Biochemist: An aspartate on a helix, close to a run of hydrophobic side chains, marks the site on our target, a thioesterase.

The target sequence is MSSIFDLHIQVQPHHIDALGHVNNVMYVQWMQDVAAAHVETLGVGVTKYLELKHAMVAVEHHVQYRKAAFEGEQIVLRTWLDDINALYSFRQYVFFRPSDQTVLFVGNTKWACIEIATGRPKRMSPTFTHAYKPLDSSINPYDFTVSYA

The starting minibinder is GKEALKQLIKALLIQLLIQALAILALQHFGKPEDFEKEMDKKQKAFEKIVRKFAKEEGIGFTEDDIKEILDKTKKAGEEEMELVKDR

Modelled complex:
Amino acid sequence: MSSIFDLHIQVQPHHIDALGHVNNVMYVQWMQDVAAAHVETLGVGVTKYLELKHAMVAVEHHVQYRKAAFEGEQIVLRTWLDDINALYSFRQYVFFRPSDQTVLFVGNTKWACIEIATGRPKRMSPTFTHAYKPLDSSINPYDFTVSYA
Amino acid sequence: GKEALKQLIKALLIQLLIQALAILALQHFGKPEDFEKEMDKKQKAFEKIVRKFAKEEGIGFTEDDIKEILDKTKKAGEEEMELVKDR
């Protein structure tokens, strides 16, 4: 299981705003989508949240909209874990168009672990901290010639 | 209050389950039969895991609460199905 994950999407008509390019709100939605998809592949998705009685909730996003994307374009949503402690995971994102390797969007999120039944902070169980590993420093996440599944 | 907390927990569970279906749809655009099969499997699992969670945590969900959670996630899955078919 990998600390880095790619989700391939095609830009759909409902993603496009009145200006003719991807709506900026969609990039933030895609941050949450790719993070959830990544943790599902690690075996710590929603079923595990309910078994362990804690969930990760986004506290803050920092984002940069670099280049516009247009209907029909293929985009890779790449995400990886930068750091983790018992209460927080810190996630990075780069969304790029693979056809010309253009960076469209860069972001990061602070995710907090909460107890579902109370909404209060809770320390991650070992199951989570075993599955969540920061990206190895030898890996260049900006090498767009590599694909991660 | 206790009723307010129950409603917040219910809303969080609905949001988490809907997110899982949205991810499944992103992975299956253009593959509506595969999406439908996986969505149905997840929907069956959702009832079991929600009931187990509520029992273990003492949440006090009624059958109407469970039905609301499942109906809203089913409706969200049907909306995702329409998007998957459009591809």
């Amino acid at each position: 299981m990998s600390s880095i994950f790619d989700l391939h999407i095609q830009v759909q008509p409902h993603h496009i705003d009145a200006l003719g390019h991807v709506n900026n709100v969609m990039y933030v939605q895609w941050m949450q989508d790719v993070a959830a998809a990544h943790v599902e592949t690690l075996g710590v998705g929603v079923t595990k949240y309910l078994e362990l009685k804690h969930a990760m909730v986004a506290v803050e996003h920092h984002v940069q909209y670099r280049k516009a994307a247009f209907e029909g374009e293929q985009i890779v949503l790449r995400t990886w874990l930068d750091d983790i402690n018992a209460l927080y995971s810190f996630r990075q994102y780069v969304f790029f168009r693979p056809s010309d390797q253009t960076v469209l969007f860069v972001g990061n999120t602070k995710w907090a672990c909460i107890e579902i039944a109370t909404g209060r902070p809770k320390r991650m169980s070992p199951t989570f901290t075993h599955a969540y590993k920061p990206l190895d420093s030898s890996i260049n996440p900006y090498d767009f010639t590599v694909s991660y599944a | 209050g206790k009723e307010a907390l129950k409603q917040l927990i219910k809303a969080l569970l609905i949001q988490l389950l809907i997110q899982a279906l949205a991810i499944l749809a992103l992975q299956h655009f253009g593959k509506p039969e595969d999406f439908e099969k996986e969505m149905d499997k997840k929907q069956k699992a959702f009832e079991k895991i929600v009931r187990k969670f509520a029992k273990e945590e003492g949440i006090g969900f009624t059958e109407d609460d469970i039905k609301e959670i499942l109906d809203k996630t089913k409706k969200a899955g049907e909306e995702e199905m329409e998007l998957v078919k459009d591809r």

Structural biologist: Every structure and outcome here is computed, and none is measured. The binder's first two helices supply most of the interface, including the contacts with that aspartate, target Asp33.

Biochemist: Are valine in place of Ile9 and histidine in place of Glu57 expected to increase the binder's affinity?

Structural biologist: No, a decrease is expected, so the start remains the running best. Binder Ile9 lies against target Ala117, and binder Glu57 forms a salt bridge with target Lys53. Losing that charge pair may hurt, but the variant cannot be placed reliably.

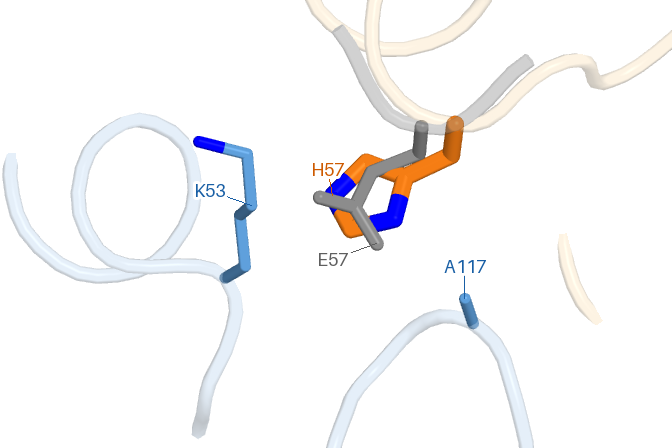
Histidine in place of Glu57 near target Lys53 and Ala117, with the old side chain gray, the new one orange and target residues blue. Only one of the repeated predictions is pictured each time, with dashes for its possible hydrogen bonds; a bond that most other predictions lack is treated as absent in the text.

Biochemist: What do leucine in place of Ile23, arginine in place of Glu57 and glutamate in place of Arg87 do to binding?

Structural biologist: They weaken predicted binding. Binder Ile23 covers target Asp33, Ala36 and Ala37, while binder Arg87 hydrogen-bonds to target Gln12. The new arginine might repel target Lys53, though the variant's position is uncertain.

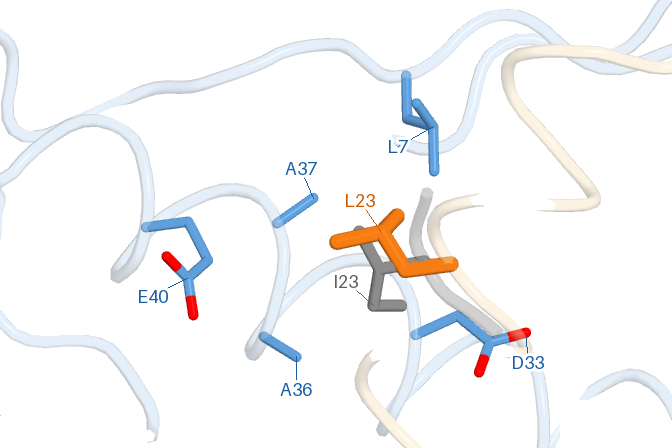
Leucine in place of Ile23, with target Asp33, Ala36 and Ala37.

Biochemist: How does binding shift, if at all, with tyrosine in place of Phe29 and valine in place of Phe53?

Structural biologist: No shift is predicted. Binder Phe29 only grazes target Gln12, but binder Phe53 rests on target Leu50, Lys53 and Ile116. Without a dependable model, the tolerance for valine goes unexplained.

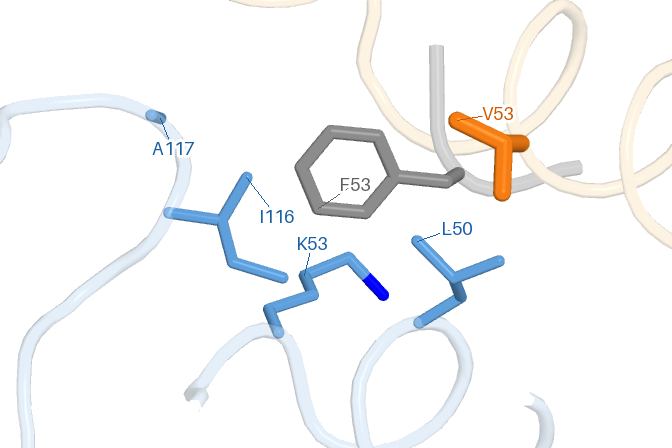
Valine in place of Phe53, with target Leu50, Lys53 and Ile116.

Biochemist: Is the variant with phenylalanine in place of both Leu5 and Leu26, and aspartate in place of Leu83, predicted to bind more strongly?

Structural biologist: No, it appears comparable. Originally, binder Leu5 brushes target Ala117, binder Leu26 meets target Leu7 and Asp33, and binder Leu83 meets target His14. Where their replacements sit is unclear.

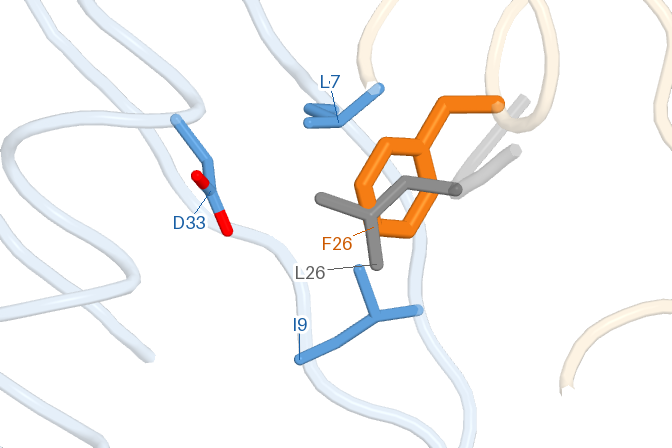
Phenylalanine in place of Leu26, with target Leu7, Ile9 and Asp33.

Biochemist: True or false: tyrosine in place of Leu12, asparagine in place of Gln19 and isoleucine in place of Phe53 make a weaker binder.

Structural biologist: True, by prediction. Binder Leu12 contacts target Ile116, as does the binder's Phe53 ring, and binder Gln19 hydrogen-bonds to target Asp33. The shorter asparagine might not reach, but the new geometry is unresolved.

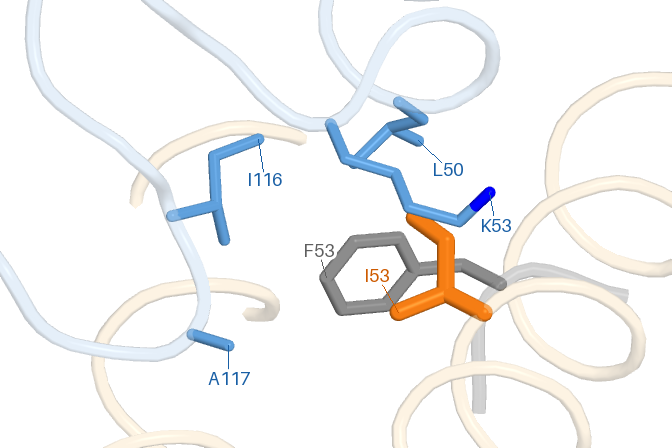
Isoleucine in place of Phe53, with target Leu50, Lys53 and Ile116.

Biochemist: Tell me whether valine in place of both Leu12 and Leu16, with methionine in place of Ala20, affects binding.

Structural biologist: It seems to: predicted binding weakens. The leucines reach target Ile116 and Tyr49 respectively, and binder Ala20 skims target Val46. Valines may fall short, though no trustworthy arrangement confirms it.

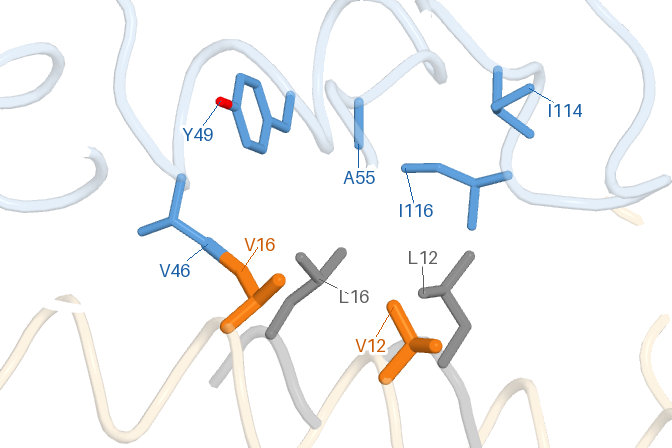
Valine in place of Leu16 and Leu12, with target Tyr49 and Ile116.

Biochemist: Are tyrosine in place of Leu16, asparagine in place of Leu26 and threonine in place of Arg87 expected to increase affinity?

Structural biologist: No change is expected, so the start still stands. The tyrosine keeps target Tyr49, adds target Val46 and Ala55, and hydrogen-bonds to the target's Met56 backbone. Losses may offset this: the asparagine makes only faint contact, the threonine gives up target Gln12, and binder Leu12 leaves target Ile116.

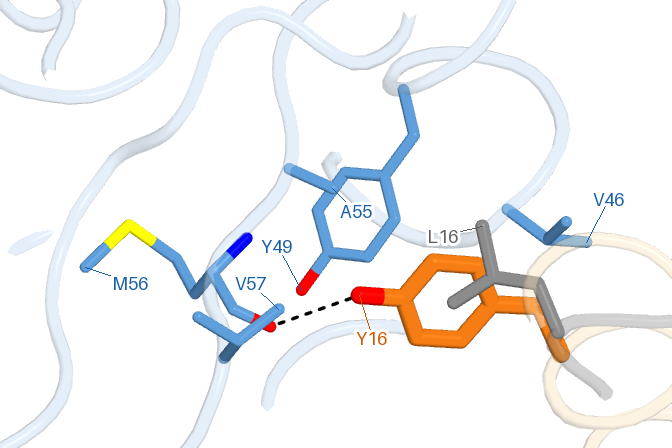
Tyrosine in place of Leu16, with target Val46, Tyr49, Ala55 and Met56.

Biochemist: What do glutamine in place of Leu17 and arginine in place of Ala22 do to binding?

Structural biologist: They greatly strengthen predicted binding, and this becomes the running best. Binder Ala22 has no lasting contact, whereas the arginine extends from the first helix along target Gln29 and forms a salt bridge with target Asp33. The glutamine, like the leucine, hardly meets target Val46, so the charge pair is the likelier cause, though neither mutation is tested alone. Elsewhere, binder Leu16 gains target Val46 and binder Gln19 gains target Ala36.

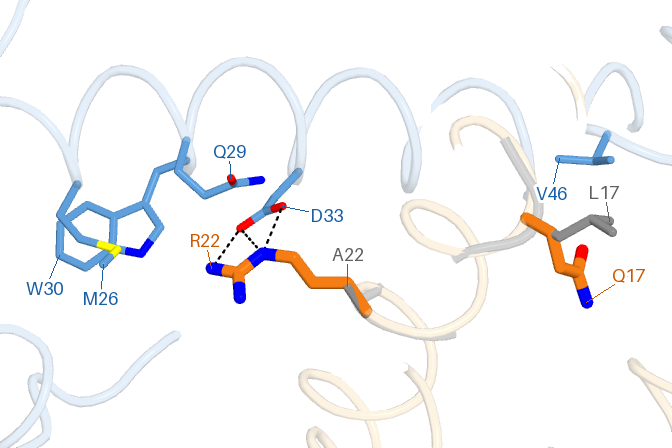
Arginine in place of Ala22 and glutamine in place of Leu17, with target Gln29, Asp33 and Val46.

Biochemist: How does binding shift, if at all, with serine in place of Phe29 and tryptophan in place of both Val50 and Glu57?

Structural biologist: It shifts sharply downward in the prediction. Binder Trp57 touches target Lys53, Ile116 and Ala117 but forfeits the salt bridge, and the other replacements make no stable contact. Binder Phe53 loses those same target residues, suggesting that the bulky tryptophan displaces it.

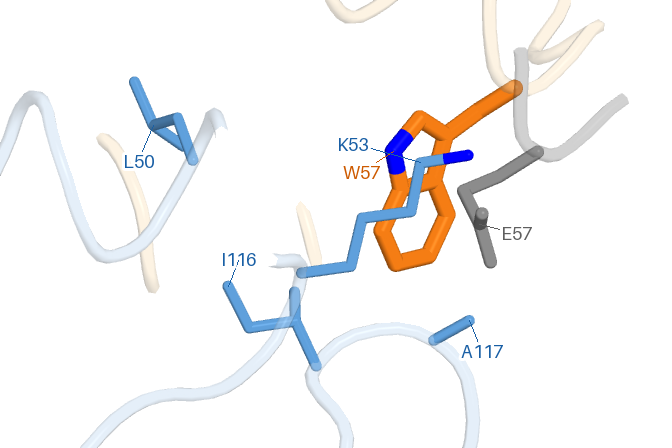
Tryptophan in place of Glu57, with target Lys53, Ile116 and Ala117.

Biochemist: Is the variant with tyrosine in place of Leu8, alanine in place of Ile49 and glutamine in place of Arg87 predicted to bind more strongly?

Structural biologist: Yes, it appears to, and all three carry forward. The tyrosine reaches target Gly119, which the leucine does not. The alanine keeps target Leu50 and adds target Thr47, while the glutamine turns a glancing contact with target Gln12 into a hydrogen bond. Any of them could contribute.

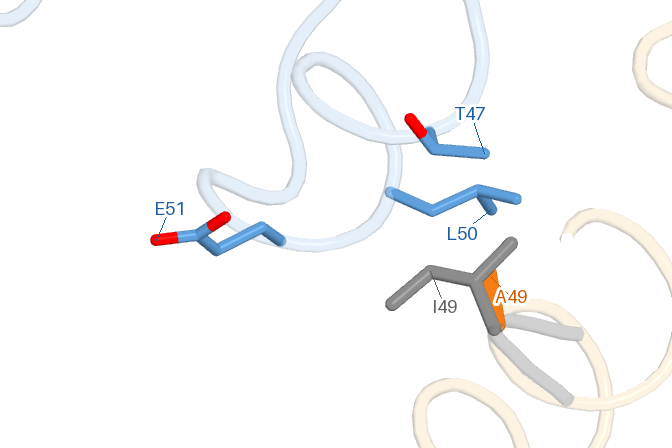
Alanine in place of Ile49, with target Thr47 and Leu50.

Biochemist: True or false: phenylalanine in place of Ile9, serine in place of Gln19, valine in place of Ile23 and alanine in place of Phe53 make a weaker binder.

Structural biologist: True, it is predicted to be far weaker. The serine still bonds to target Asp33, but neither it nor the valine reaches target Ala36. The alanine retains only target Leu50, and the new phenylalanine trades target Ala117 for target Leu50 and Ile116. Three smaller side chains probably leave the interface underfilled.

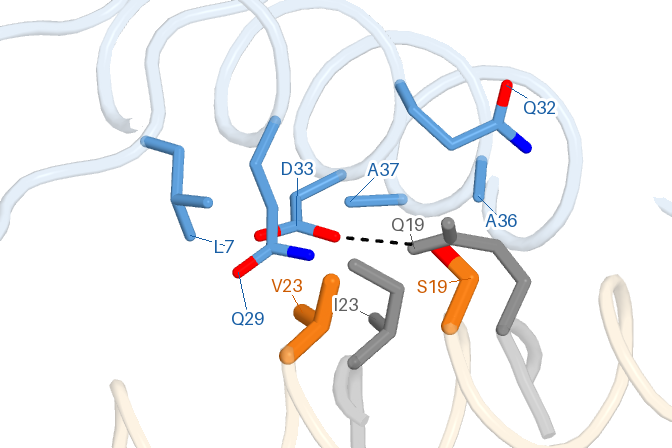
Serine in place of Gln19 and valine in place of Ile23, with target Asp33, Ala36 and Ala37.

Biochemist: Tell me whether valine in place of Ile9 and alanine in place of Phe46 affect binding.

Structural biologist: They seem to: computed binding weakens greatly. The valine preserves contact with target Ala117, but the alanine loses the ring's hold on target Val46 and Leu50. Uncovering that hydrophobic patch is the likelier cost.

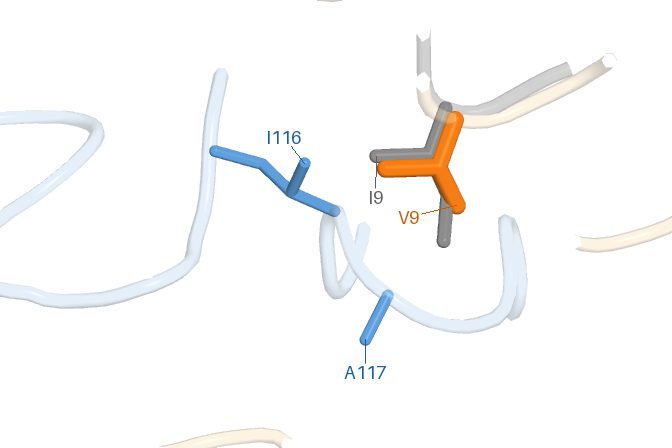
Valine in place of Ile9, with target Ile116 and Ala117.

Biochemist: Are alanine in place of both Lys42 and Phe46, histidine in place of Phe53 and valine in place of Ile59 expected to increase affinity?

Structural biologist: No, a large decrease is expected. Binder Ile59 is peripheral, but binder Lys42 pairs with target Glu40, and both phenylalanines cover target Leu50. Losing charge and hydrophobic surface from the second helix plausibly hurts, although this variant's placement is doubtful.

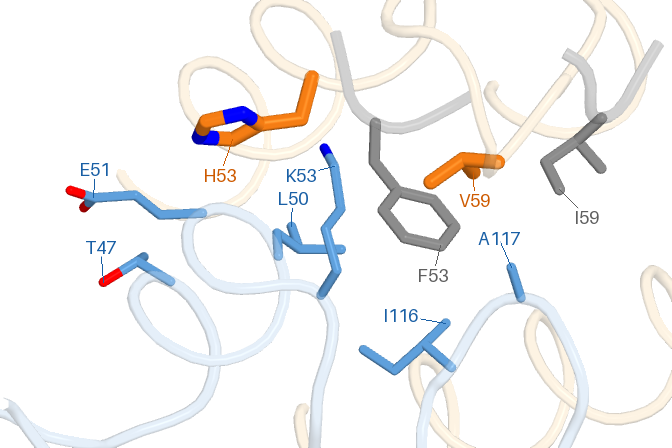
Histidine in place of Phe53 and valine in place of Ile59, with target Leu50, Ile116 and Ala117.

Biochemist: What do glutamine in place of Leu5, valine in place of Ile9 and alanine in place of both Phe29 and Asp34 do to binding?

Structural biologist: They strengthen modelled binding, giving a new running best. The glutamine exchanges packing against target Thr118 for a hydrogen bond to the target's Ala117 backbone, a possible source of the gain. The valine keeps target Ala117, and neither alanine engages. Valine's presence here also points to the loss of binder Phe46 as the problem in the earlier trial pairing those mutations.

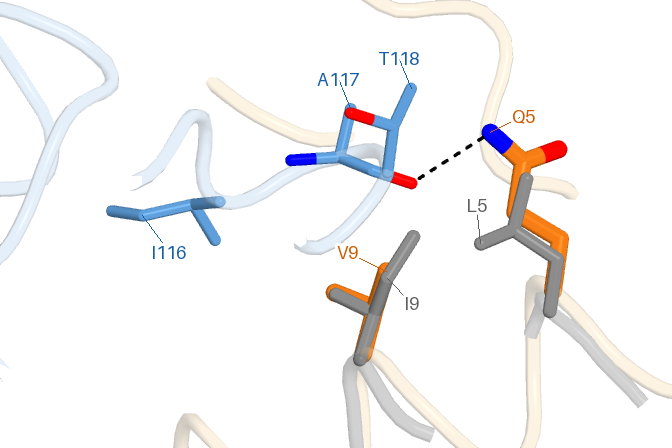
Valine in place of Ile9 and glutamine in place of Leu5, with target Ala117 and Thr118.

Biochemist: How does binding shift, if at all, with leucine in place of Ile14, serine in place of Arg22 and alanine in place of Leu26?

Structural biologist: It is predicted to shift downward. Binder position 14 stays out of contact, while the serine and alanine both let go of target Asp33. That fits a useful role for the arginine's salt bridge, without isolating it.

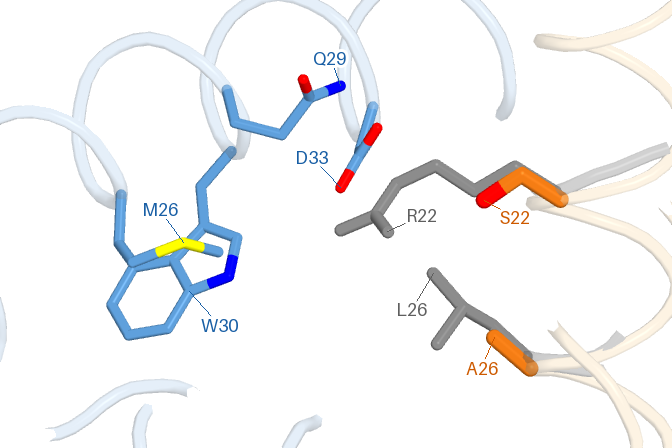
Serine in place of Arg22 and alanine in place of Leu26, with target Gln29 and Asp33.

Biochemist: Is the variant with phenylalanine in place of both Val9 and Ile59, and isoleucine in place of both Leu16 and Phe53, predicted to bind more strongly?

Structural biologist: No, it appears to bind far more weakly. Both new rings touch target Ala117, and binder Ile16 keeps the leucine's partners. However, binder Ile53 misses target Ile116 and Ala117, and binder Gln19 loses its hydrogen bond to target Gln29. The added rings apparently cannot compensate.

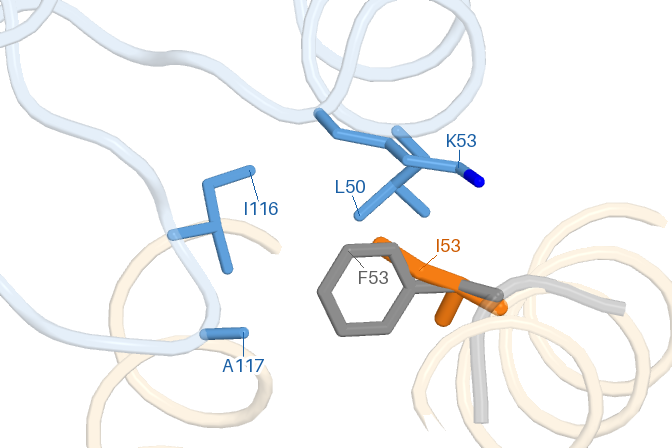
Isoleucine in place of Phe53, with target Leu50, Lys53, Ile116 and Ala117.

Biochemist: Which design is best overall?

Structural biologist: The binder carrying Gln5, Tyr8, Val9, Gln17, Arg22, Ala29, Ala34, Ala49 and Gln87. It is predicted to bind far better than the start, with a confidently modelled interface.

Its sequence is GKEAQKQYVKALLIQLQIQALRILALQHAGKPEAFEKEMDKKQKAFEKAVRKFAKEEGIGFTEDDIKEILDKTKKAGEEEMELVKDQ

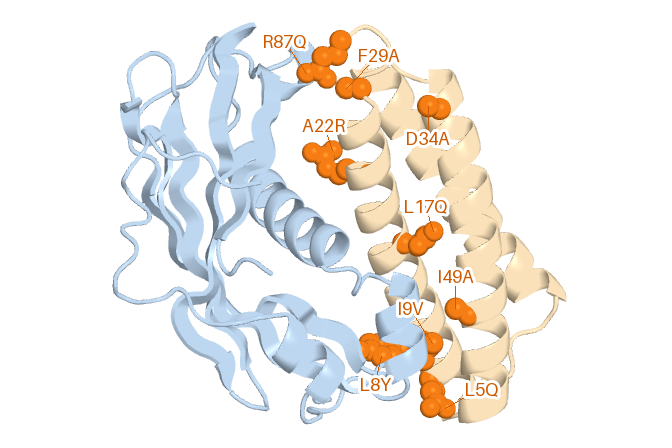
The whole final complex, with the target pale blue, the binder pale orange and side chains that differ from the start as orange spheres.

Biochemist: What does this target want from a binder?

Structural biologist: The predictions favor surrounding target Asp33 with an arginine at binder position 22, a hydrogen-bonding glutamine at 19 and aliphatic side chains at 23 and 26. They favor hydrophobic cover for target Val46, Tyr49, Leu50 and Ile116, supplied by binder Leu12, Leu13, Leu16, Phe46 and Phe53, while alanine suffices at binder position 49. Binder Gln5, Tyr8 and Val9 suit the target's Ala117 to Gly119 loop. Charges should be complementary, with binder Lys42 facing target Glu40, and binder Glu56 and Glu57 facing target Lys53.

Because the mutations come in groups, the cautions are inferences. The predictions argue against shortening binder Gln19, Arg22 or Phe46, or giving up the negative charge at binder position 57. Replacing binder Phe53 also looks risky, since it accompanies a predicted loss in every case except the valine variant of the starting design.